Engineer: The target is a RiboL-PSP-HEPN domain-containing protein from Mycobacteriaceae, possibly just one domain: MTACAPDPDIVQAVFDDHAAIVAHLQNAGELSYSTTLESTFPKVMLLAAASNLEEQIKAAVIAFVRKTAGDSEEVVNFLRNKAIERQYHTFFQWDGKNANQFFSLFGENFKKRMKEIVDADPELRQSIRDFLDLGNARNSLVHGDYAAAAMDKSALDVLSQYHSACVFVRRLEATFSACAAER

The starting design is a 73-residue minibinder: DDDDKKDEARQIYFRFLMRVLRRILRFLRHHGDEEMLDRFTRFMRRVIRFFFSLFGDDDDDDEDFEEFMRDLF

This is the structural model for those sequences.
């Protein structure tokens, strides 16, 4: 299971629900409705994947802060409001090949630790590339002519990259948990 | 300016997407398999929430989304 959370994966559910809805419309002879829905769906999938990954990364950082900040809700809320909720898109070099900019936010020891983990794990390196590529594609879609923008990724391509990107999220969560436990 | 053009482009796409979704919803209500209508409604809600999450102000996103959904249904 490559899902990012213990609950059913929302991005996978959107993909599966779309497939079921299209099949239903086609079986009912409503080919115009099914074709029109399919024409919009790759952009929907990109937005769903990017939104879900953003929420997961923010949740991972918030959970790490909460584990290390003790009972200080004011500190957690200050960091959430000033450093996390509106800053996500500054965390990464989206057109780059690594997440070193993000790792450095947590200090040089953490960056060094993550670089060693990434250097030893080709799957994780690919996961980070897929994560960055989805974010870069989302940024291009959002900042360009959204209505006219052509997708060079199919909905299935997006789903595959999303599941790959979840490997990075899971490893990040595990490393944060290890760091918190060592305190 | 560039922010106004981006907002206009997003609204045009969102209006197109909503037109597609409303037509499918109407079809399912009139010819409806109740299971498929529930599934489509859940799909529709998730898609709309993703748009609000990506383009909305974080302070008001959940409230604005719920207000929009109430008006839609």
């Amino acid at each position: 299971m490559t899902a990012c959370a213990p609950d059913p994966d929302i991005v996978q559910a959107v993909f599966d629900d779309h497939a079921a809805i299209v099949a239903h419309l086609q079986n009912a002879g409503e080919l115009s409705y099914s074709t029109t829905l399919e024409s919009t769906f790759p952009k929907v999938m990109l937005l769903a994947a990017a939104s879900n990954l953003e929420e997961q990364i923010k949740a991972a950082v918030i959970a790490f802060v909460r584990k290390t900040a003790g009972d200080s809700e004011e500190v957690v809320n200050f960091l959430r409001n000033k450093a996390i909720e509106r800053q996500y898109h500054t965390f990464f070099q989206w057109d780059g090949k690594n997440a070193n900019q993000f790792f450095s936010l947590f200090g040089e020891n953490f960056k060094k630790r993550m670089k060693e983990i990434v250097d030893a794990d080709p799957e994780l390196r690919q996961s980070i590339r897929d994560f960055l590529d989805l974010g870069n594609a989302r940024n291009s879609l959002v900042h360009g002519d959204y209505a006219a923008a052509a997708m060079d990724k199919s909905a299935l391509d997006v789903l595959s990259q999303y599941h790959s990107a979840c490997v990075f999220v899971r490893r990040l969560e595990a490393t944060f948990s290890a760091c918190a436990a060592e305190r | 300016d560039d922010d106004d053009k981006k907002d206009e482009a997003r609204q045009i796409y969102f209006r197109f997407l909503m037109r597609v979704l409303r037509r499918i919803l109407r079809f399912l209500r009139h010819h409806g398999d109740e299971e498929m209508l529930d599934r489509f409604t859940r799909f529709m809600r998730r898609v709309i929430r993703f748009f609000f999450s990506l383009f909305g102000d974080d302070d008001d996103d959940d409230e604005d989304f719920e207000e929009f959904m109430r008006d839609l249904f």

How does it sit?

Analyst: The structures and outcomes here are all computed predictions, not laboratory measurements. Binder helix 1 runs from target H143 past T40 to Y33. Helix 2 lays phenylalanines against target I21, F41, A48 and Y146, while its arginines form salt bridges with target D17.

Engineer: Take L54H. Binder L54, in helix 2, rests against target L47 and S51.

Analyst: It is expected to enhance affinity and becomes the incumbent. Histidine keeps those contacts, adds target A50 and R138, and hydrogen-bonds to R138 and the L47 backbone. A ring that both packs and hydrogen-bonds probably suits this partly polar patch.

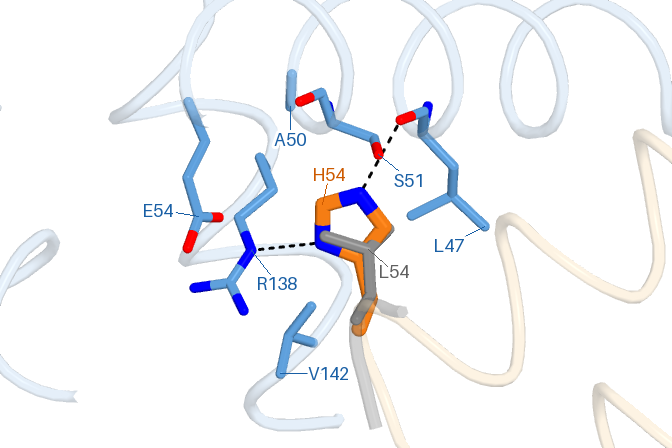
L54H near target L47, S51 and R138, with the old side chain gray, the new one orange and target residues blue. The close-ups each come from a single predicted structure, whose polar contacts are dashed; a bond that most other predictions lack is treated as absent in the text.

Engineer: What about R10Y, in helix 1? The arginine only grazes target V142 and Y146.

Analyst: The mutant scores below the incumbent. Tyrosine settles against target L47 and V142, but binder H54 loses its backbone hydrogen bond and F50 loses contacts. The ring may disturb its neighbours.

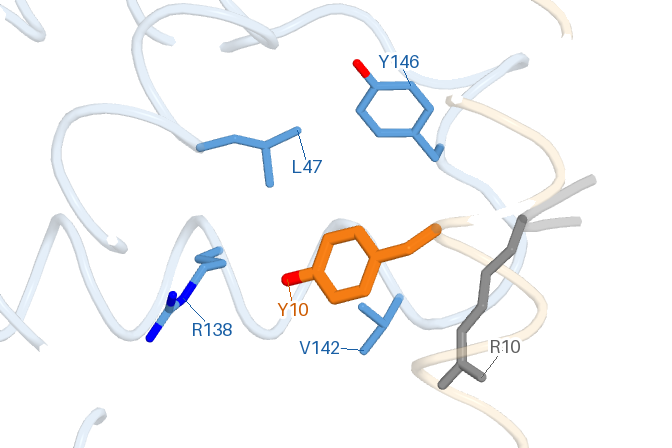
R10Y with target L47, R138, V142 and Y146.

Engineer: And D59N? That loop aspartate forms a salt bridge with target R86.

Analyst: Predicted affinity is essentially unchanged, so D59 stays. Asparagine makes no lasting contact, suggesting that the bridge contributes little.

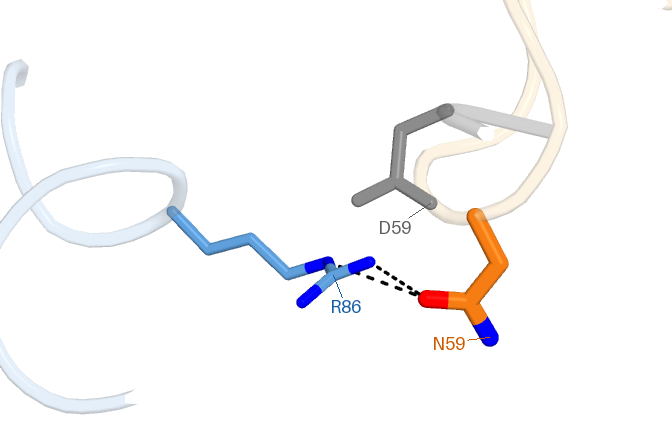
D59N beside target R86.

Engineer: Consider I24V/L28N/V47I. In helix 1, I24 lies against target L25, Y33 and L37, and L28 brushes target H24. In helix 2, V47 meets target V44.

Analyst: This is expected to be a weaker binder. I47 still meets V44, but neither V24 nor N28 holds a contact. Shortening residue 24 plausibly leaves a hydrophobic patch uncovered, though the mutations cannot be judged separately.

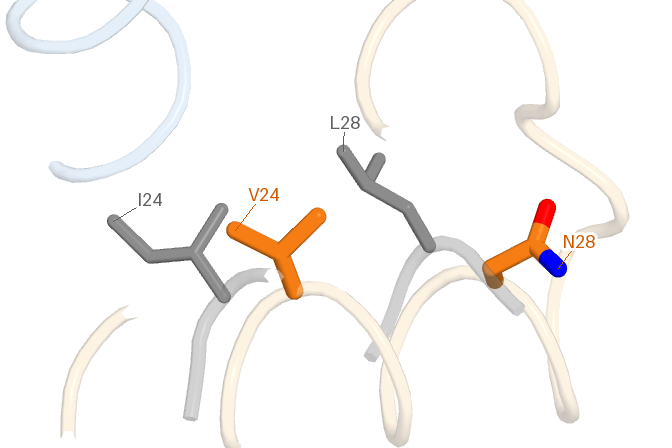
I24V/L28N, with the old binder laid onto the new pose and no target residue near enough to draw.

Engineer: How about L17T/R39I/F50Y? L17 skims target T40 and V44, R39 touches A20 and pairs with D17, and F50 contacts I10, V14, A48 and S51.

Analyst: It scores level with the incumbent and is not kept. T17 has no stable partner, and I39 trades the salt bridge for packing on target D17 and I21. Y50 shifts toward target L47 and hydrogen-bonds to N52. Gains and losses may cancel.

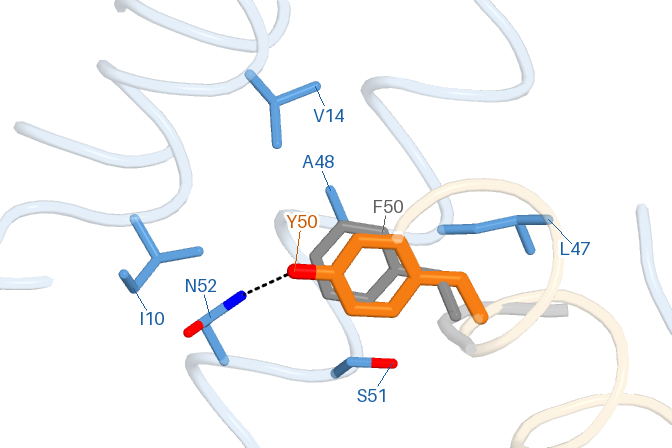
F50Y among target I10, V14, L47, A48, S51 and N52.

Engineer: Next is Y13L/L17M/D59L. Y13 sits against target K43 and Y146, L17 lightly touches T40 and V44, and D59 pairs with R86.

Analyst: Together they are expected to reduce affinity. L13 moves to target L141 and A147, M17 and L59 hold no contacts, and binder K6 ends up near the like-charged target R138. Since losing the D59 bridge was tolerated earlier, the helix 1 mutations are likelier causes.

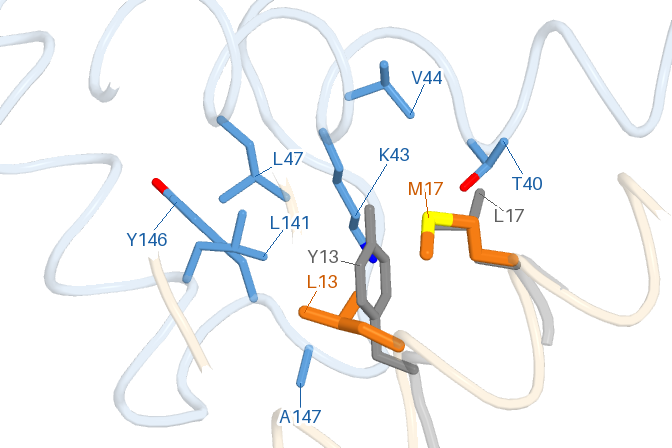
Y13L/L17M with target T40, K43, L141, Y146 and A147.

Engineer: What does M36I do? This helix 2 methionine covers target I21 and H24.

Analyst: The prediction hardly moves, and M36 remains. Isoleucine covers the same residues, so either hydrophobic side chain seems adequate.

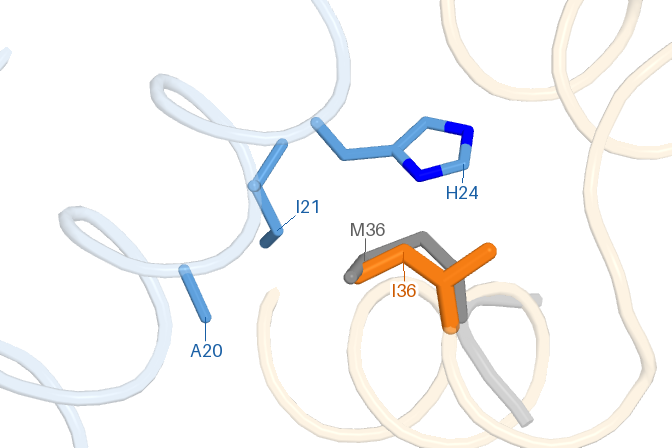
M36I against target A20, I21 and H24.

Engineer: And A9R, in helix 1, where alanine just reaches target Y146?

Analyst: The mutant scores above the incumbent and replaces it. Arginine forms a salt bridge with D145 in a target loop, and binder K6 now packs there too. The long, positive side chain probably secures this end of the helix.

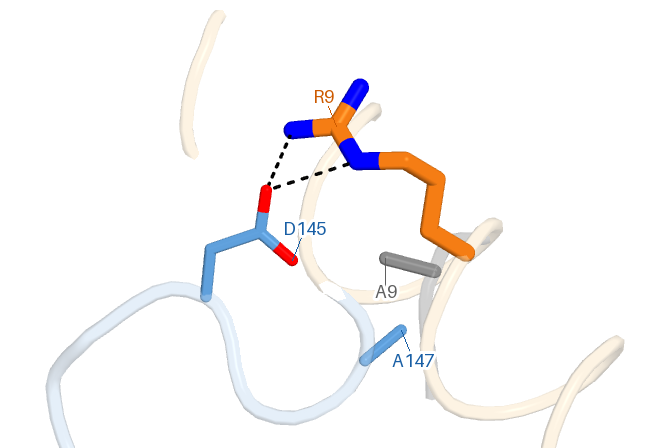
A9R near target D145 and A147, with the old binder laid onto the new pose.

Engineer: Now Y13L/F40Y/D59N. Y13 currently lies on target Y146 and A147, F40 on I21, and D59 pairs with R86.

Analyst: A much weaker binder is expected. Y40 keeps target I21 and N59 grazes R86, but L13 has no steady partner, and binder K6 lets go of the target's H143 to D145 stretch. Losing the ring at 13 may loosen that end, although the new hydroxyl at 40 could also hurt.

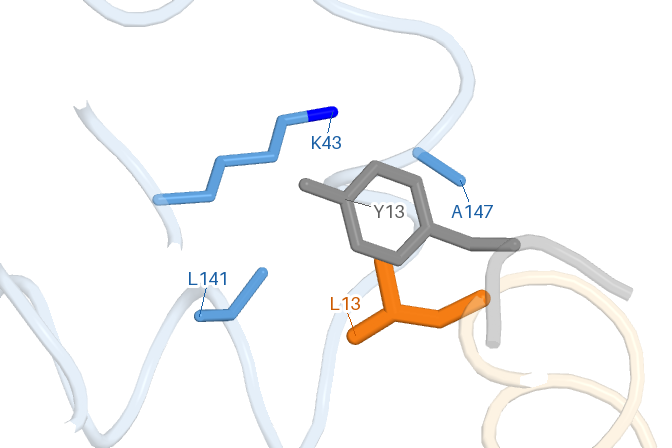
Y13L near target K43, L141 and A147, with the old binder laid onto the new pose.

Engineer: What of Y13I/R42I/H54L? Y13 touches target Y146 and A147, R42 pairs with D17, and H54 hydrogen-bonds to S51, R138 and the L47 backbone.

Analyst: That scores far below the incumbent. I13 keeps only Y146, I42 loses the salt bridge, and L54 packs without hydrogen bonds. Binder K6 detaches again. Reversing the earlier gain at 54 probably contributes, but the blame cannot be apportioned.

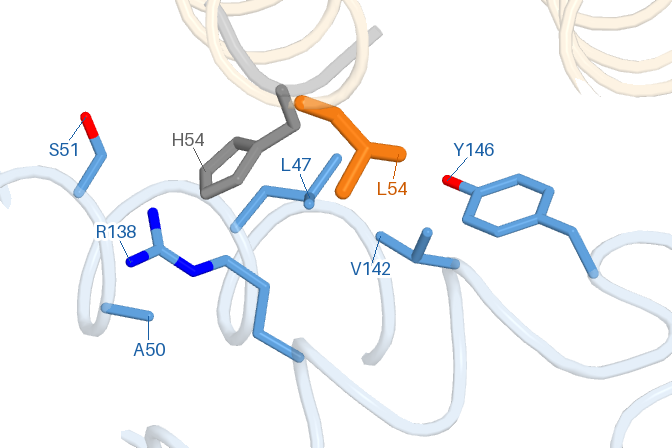
H54L with target L47, S51, R138 and V142.

Engineer: Take R46N, in helix 2. The arginine leans on target I10 and V14.

Analyst: No real change in affinity is expected, and R46 stays. Asparagine touches the same residues, so the charge appears dispensable here.

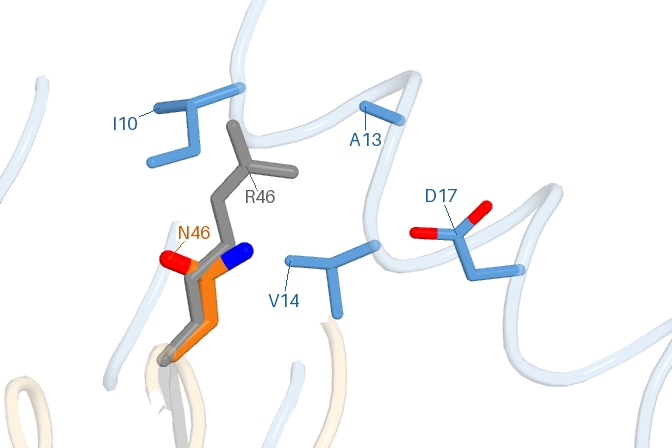
R46N with target I10, A13, V14 and D17.

Engineer: How does H54E fare? Besides its hydrogen bonds, the histidine packs against target L47, A50, R138 and V142.

Analyst: It is expected to reduce affinity. Glutamate forms a salt bridge with target R138 but gives up the other partners. The charge pair apparently cannot replace histidine's broader fit.

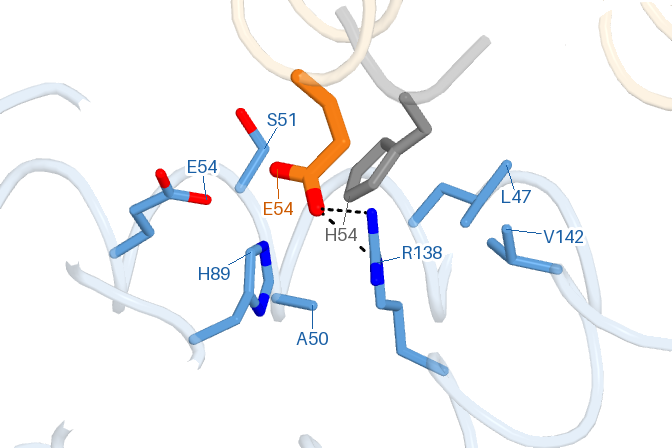
Binder H54E among target L47, A50, S51, R138 and V142.

Engineer: And R23G? This helix 1 arginine lies along target Y33.

Analyst: The mutant scores about even and is not adopted. Glycine scarcely reaches Y33, so that contact seems to matter little.

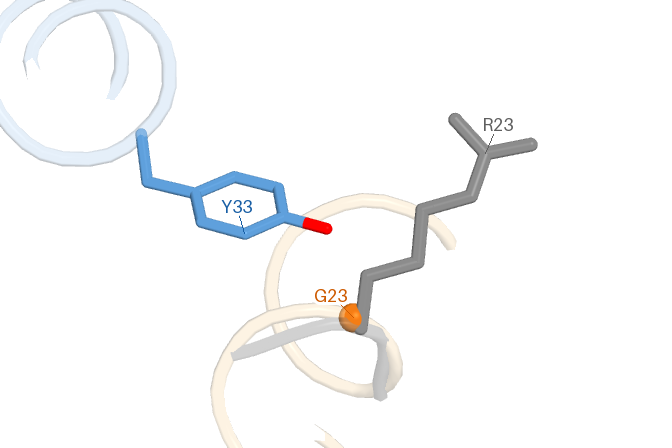
R23G beside target Y33.

Engineer: Consider F50I, where the ring contacts target V14, A48 and S51.

Analyst: Predicted binding is much the same, so F50 stays. Isoleucine packs on target L47 and A48, while binder H54 loses its hydrogen bond to S51. An aromatic ring does not look essential here.

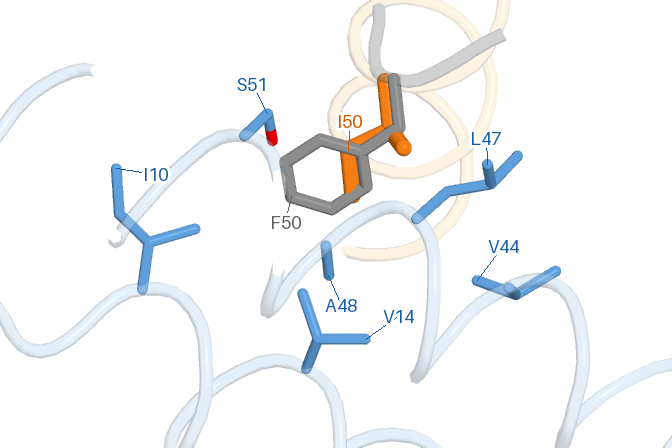
F50I among target V14, L47, A48 and S51.

Engineer: What about R9M? R9 has the salt bridge to target D145.

Analyst: The result scores below the incumbent. Methionine only brushes target A147, and binder K6 loses its hydrogen bond to the H143 backbone. Methionine is long but neutral, which suggests that arginine's charge matters beyond its reach.

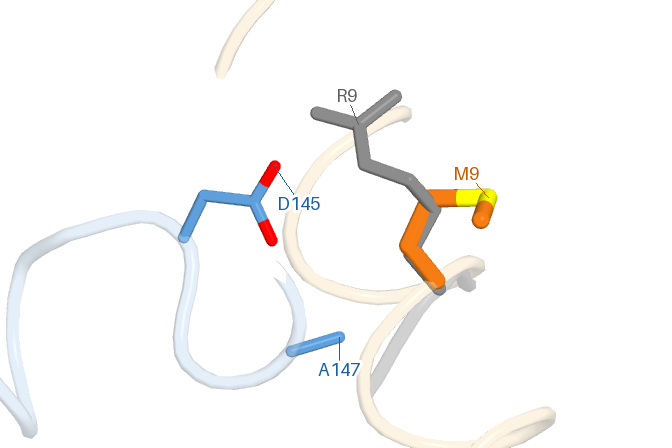
R9M near target D145 and A147.

Engineer: Now V20Q/F65L/L72I. V20, in helix 1, touches target T36, while F65 and L72, in helix 3, have no regular target contact.

Analyst: This is expected to be a stronger binder, and it takes over as incumbent. Q20 still touches T36, and L65 and I72 remain off the interface. The contacts do not explain the gain, and no single mutation can claim it.

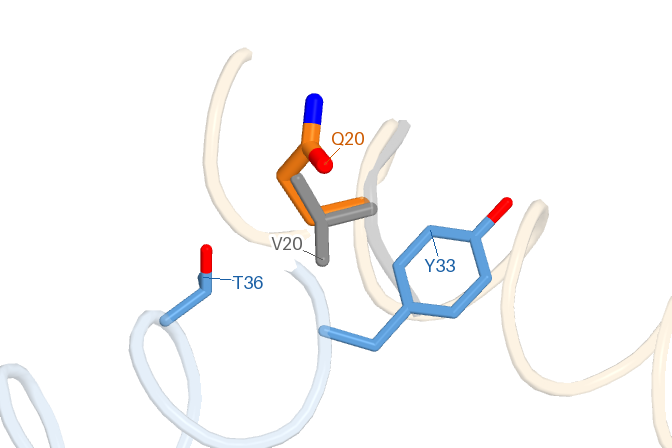
V20Q with target Y33 and T36.

Engineer: And L21P? This helix 1 leucine makes only glancing contact with target L37.

Analyst: Affinity is expected to fall sharply. Proline holds no contact, and binder K6, well along the helix, loses the target's H143 to D145 stretch. Proline lacks the backbone hydrogen that a helix needs, so it probably distorts helix 1.

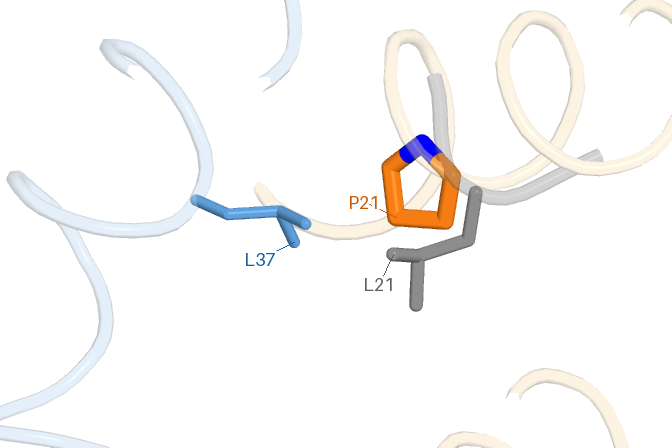
L21P beside target L37.

Engineer: Take R9D/Y13F/R39F. R9 pairs with target D145, Y13 lies on Y146 and A147, and R39 touches A20 and pairs with D17.

Analyst: It scores far below the incumbent. The predicted placement is too uncertain to describe new contacts. Aspartate at 9 could repel target D145, F39 cannot form a salt bridge and F13 lacks the hydroxyl, but their separate effects are unknown.

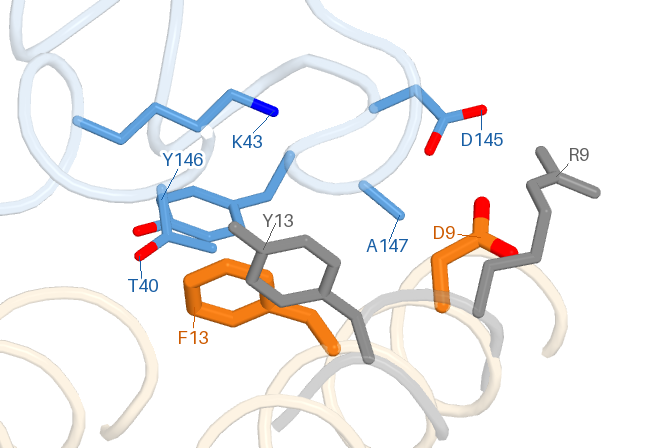
R9D/Y13F laid onto the earlier design's pose, with target K43, D145, Y146 and A147.

Engineer: Which design comes out best overall?

Analyst: The one carrying A9R/V20Q/L54H/F65L/L72I, which scores far above the start and has a confidently predicted interface: DDDDKKDERRQIYFRFLMRQLRRILRFLRHHGDEEMLDRFTRFMRRVIRFFFSHFGDDDDDDEDLEEFMRDIF

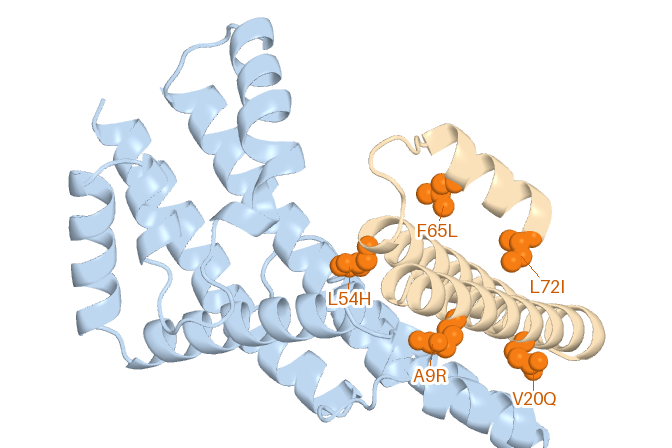
The final complex, with the target pale blue, the binder pale orange and side chains that differ from the start as orange spheres.

Engineer: So what does this target want from a binder?

Analyst: The predictions favor two intact helices, with polar anchors around a hydrophobic middle. The clearest preferences are arginine at binder position 9, facing target D145 with K6 alongside, and histidine at 54, packing and hydrogen-bonding among target L47, S51 and R138.

Between the surfaces, binder I24 and F27 cover the patch around target L25, while F40, F43, V47, F51 and F55 run from target I21 to Y146. Their value is inferred mostly from contacts. Y13 looks worth keeping, since every mutant replacing it scores lower, though always alongside other mutations. Binder R39 and R42 pair with target D17, but neither is changed alone. Positions 23, 36, 46, 50 and 59 tolerate the substitutions tried. Q20, L65 and I72 are supported only as a set.

The predictions argue against proline within helix 1, losing the positive charge at 9, tyrosine at 10, and trading histidine's many partners at 54 for a lone salt bridge.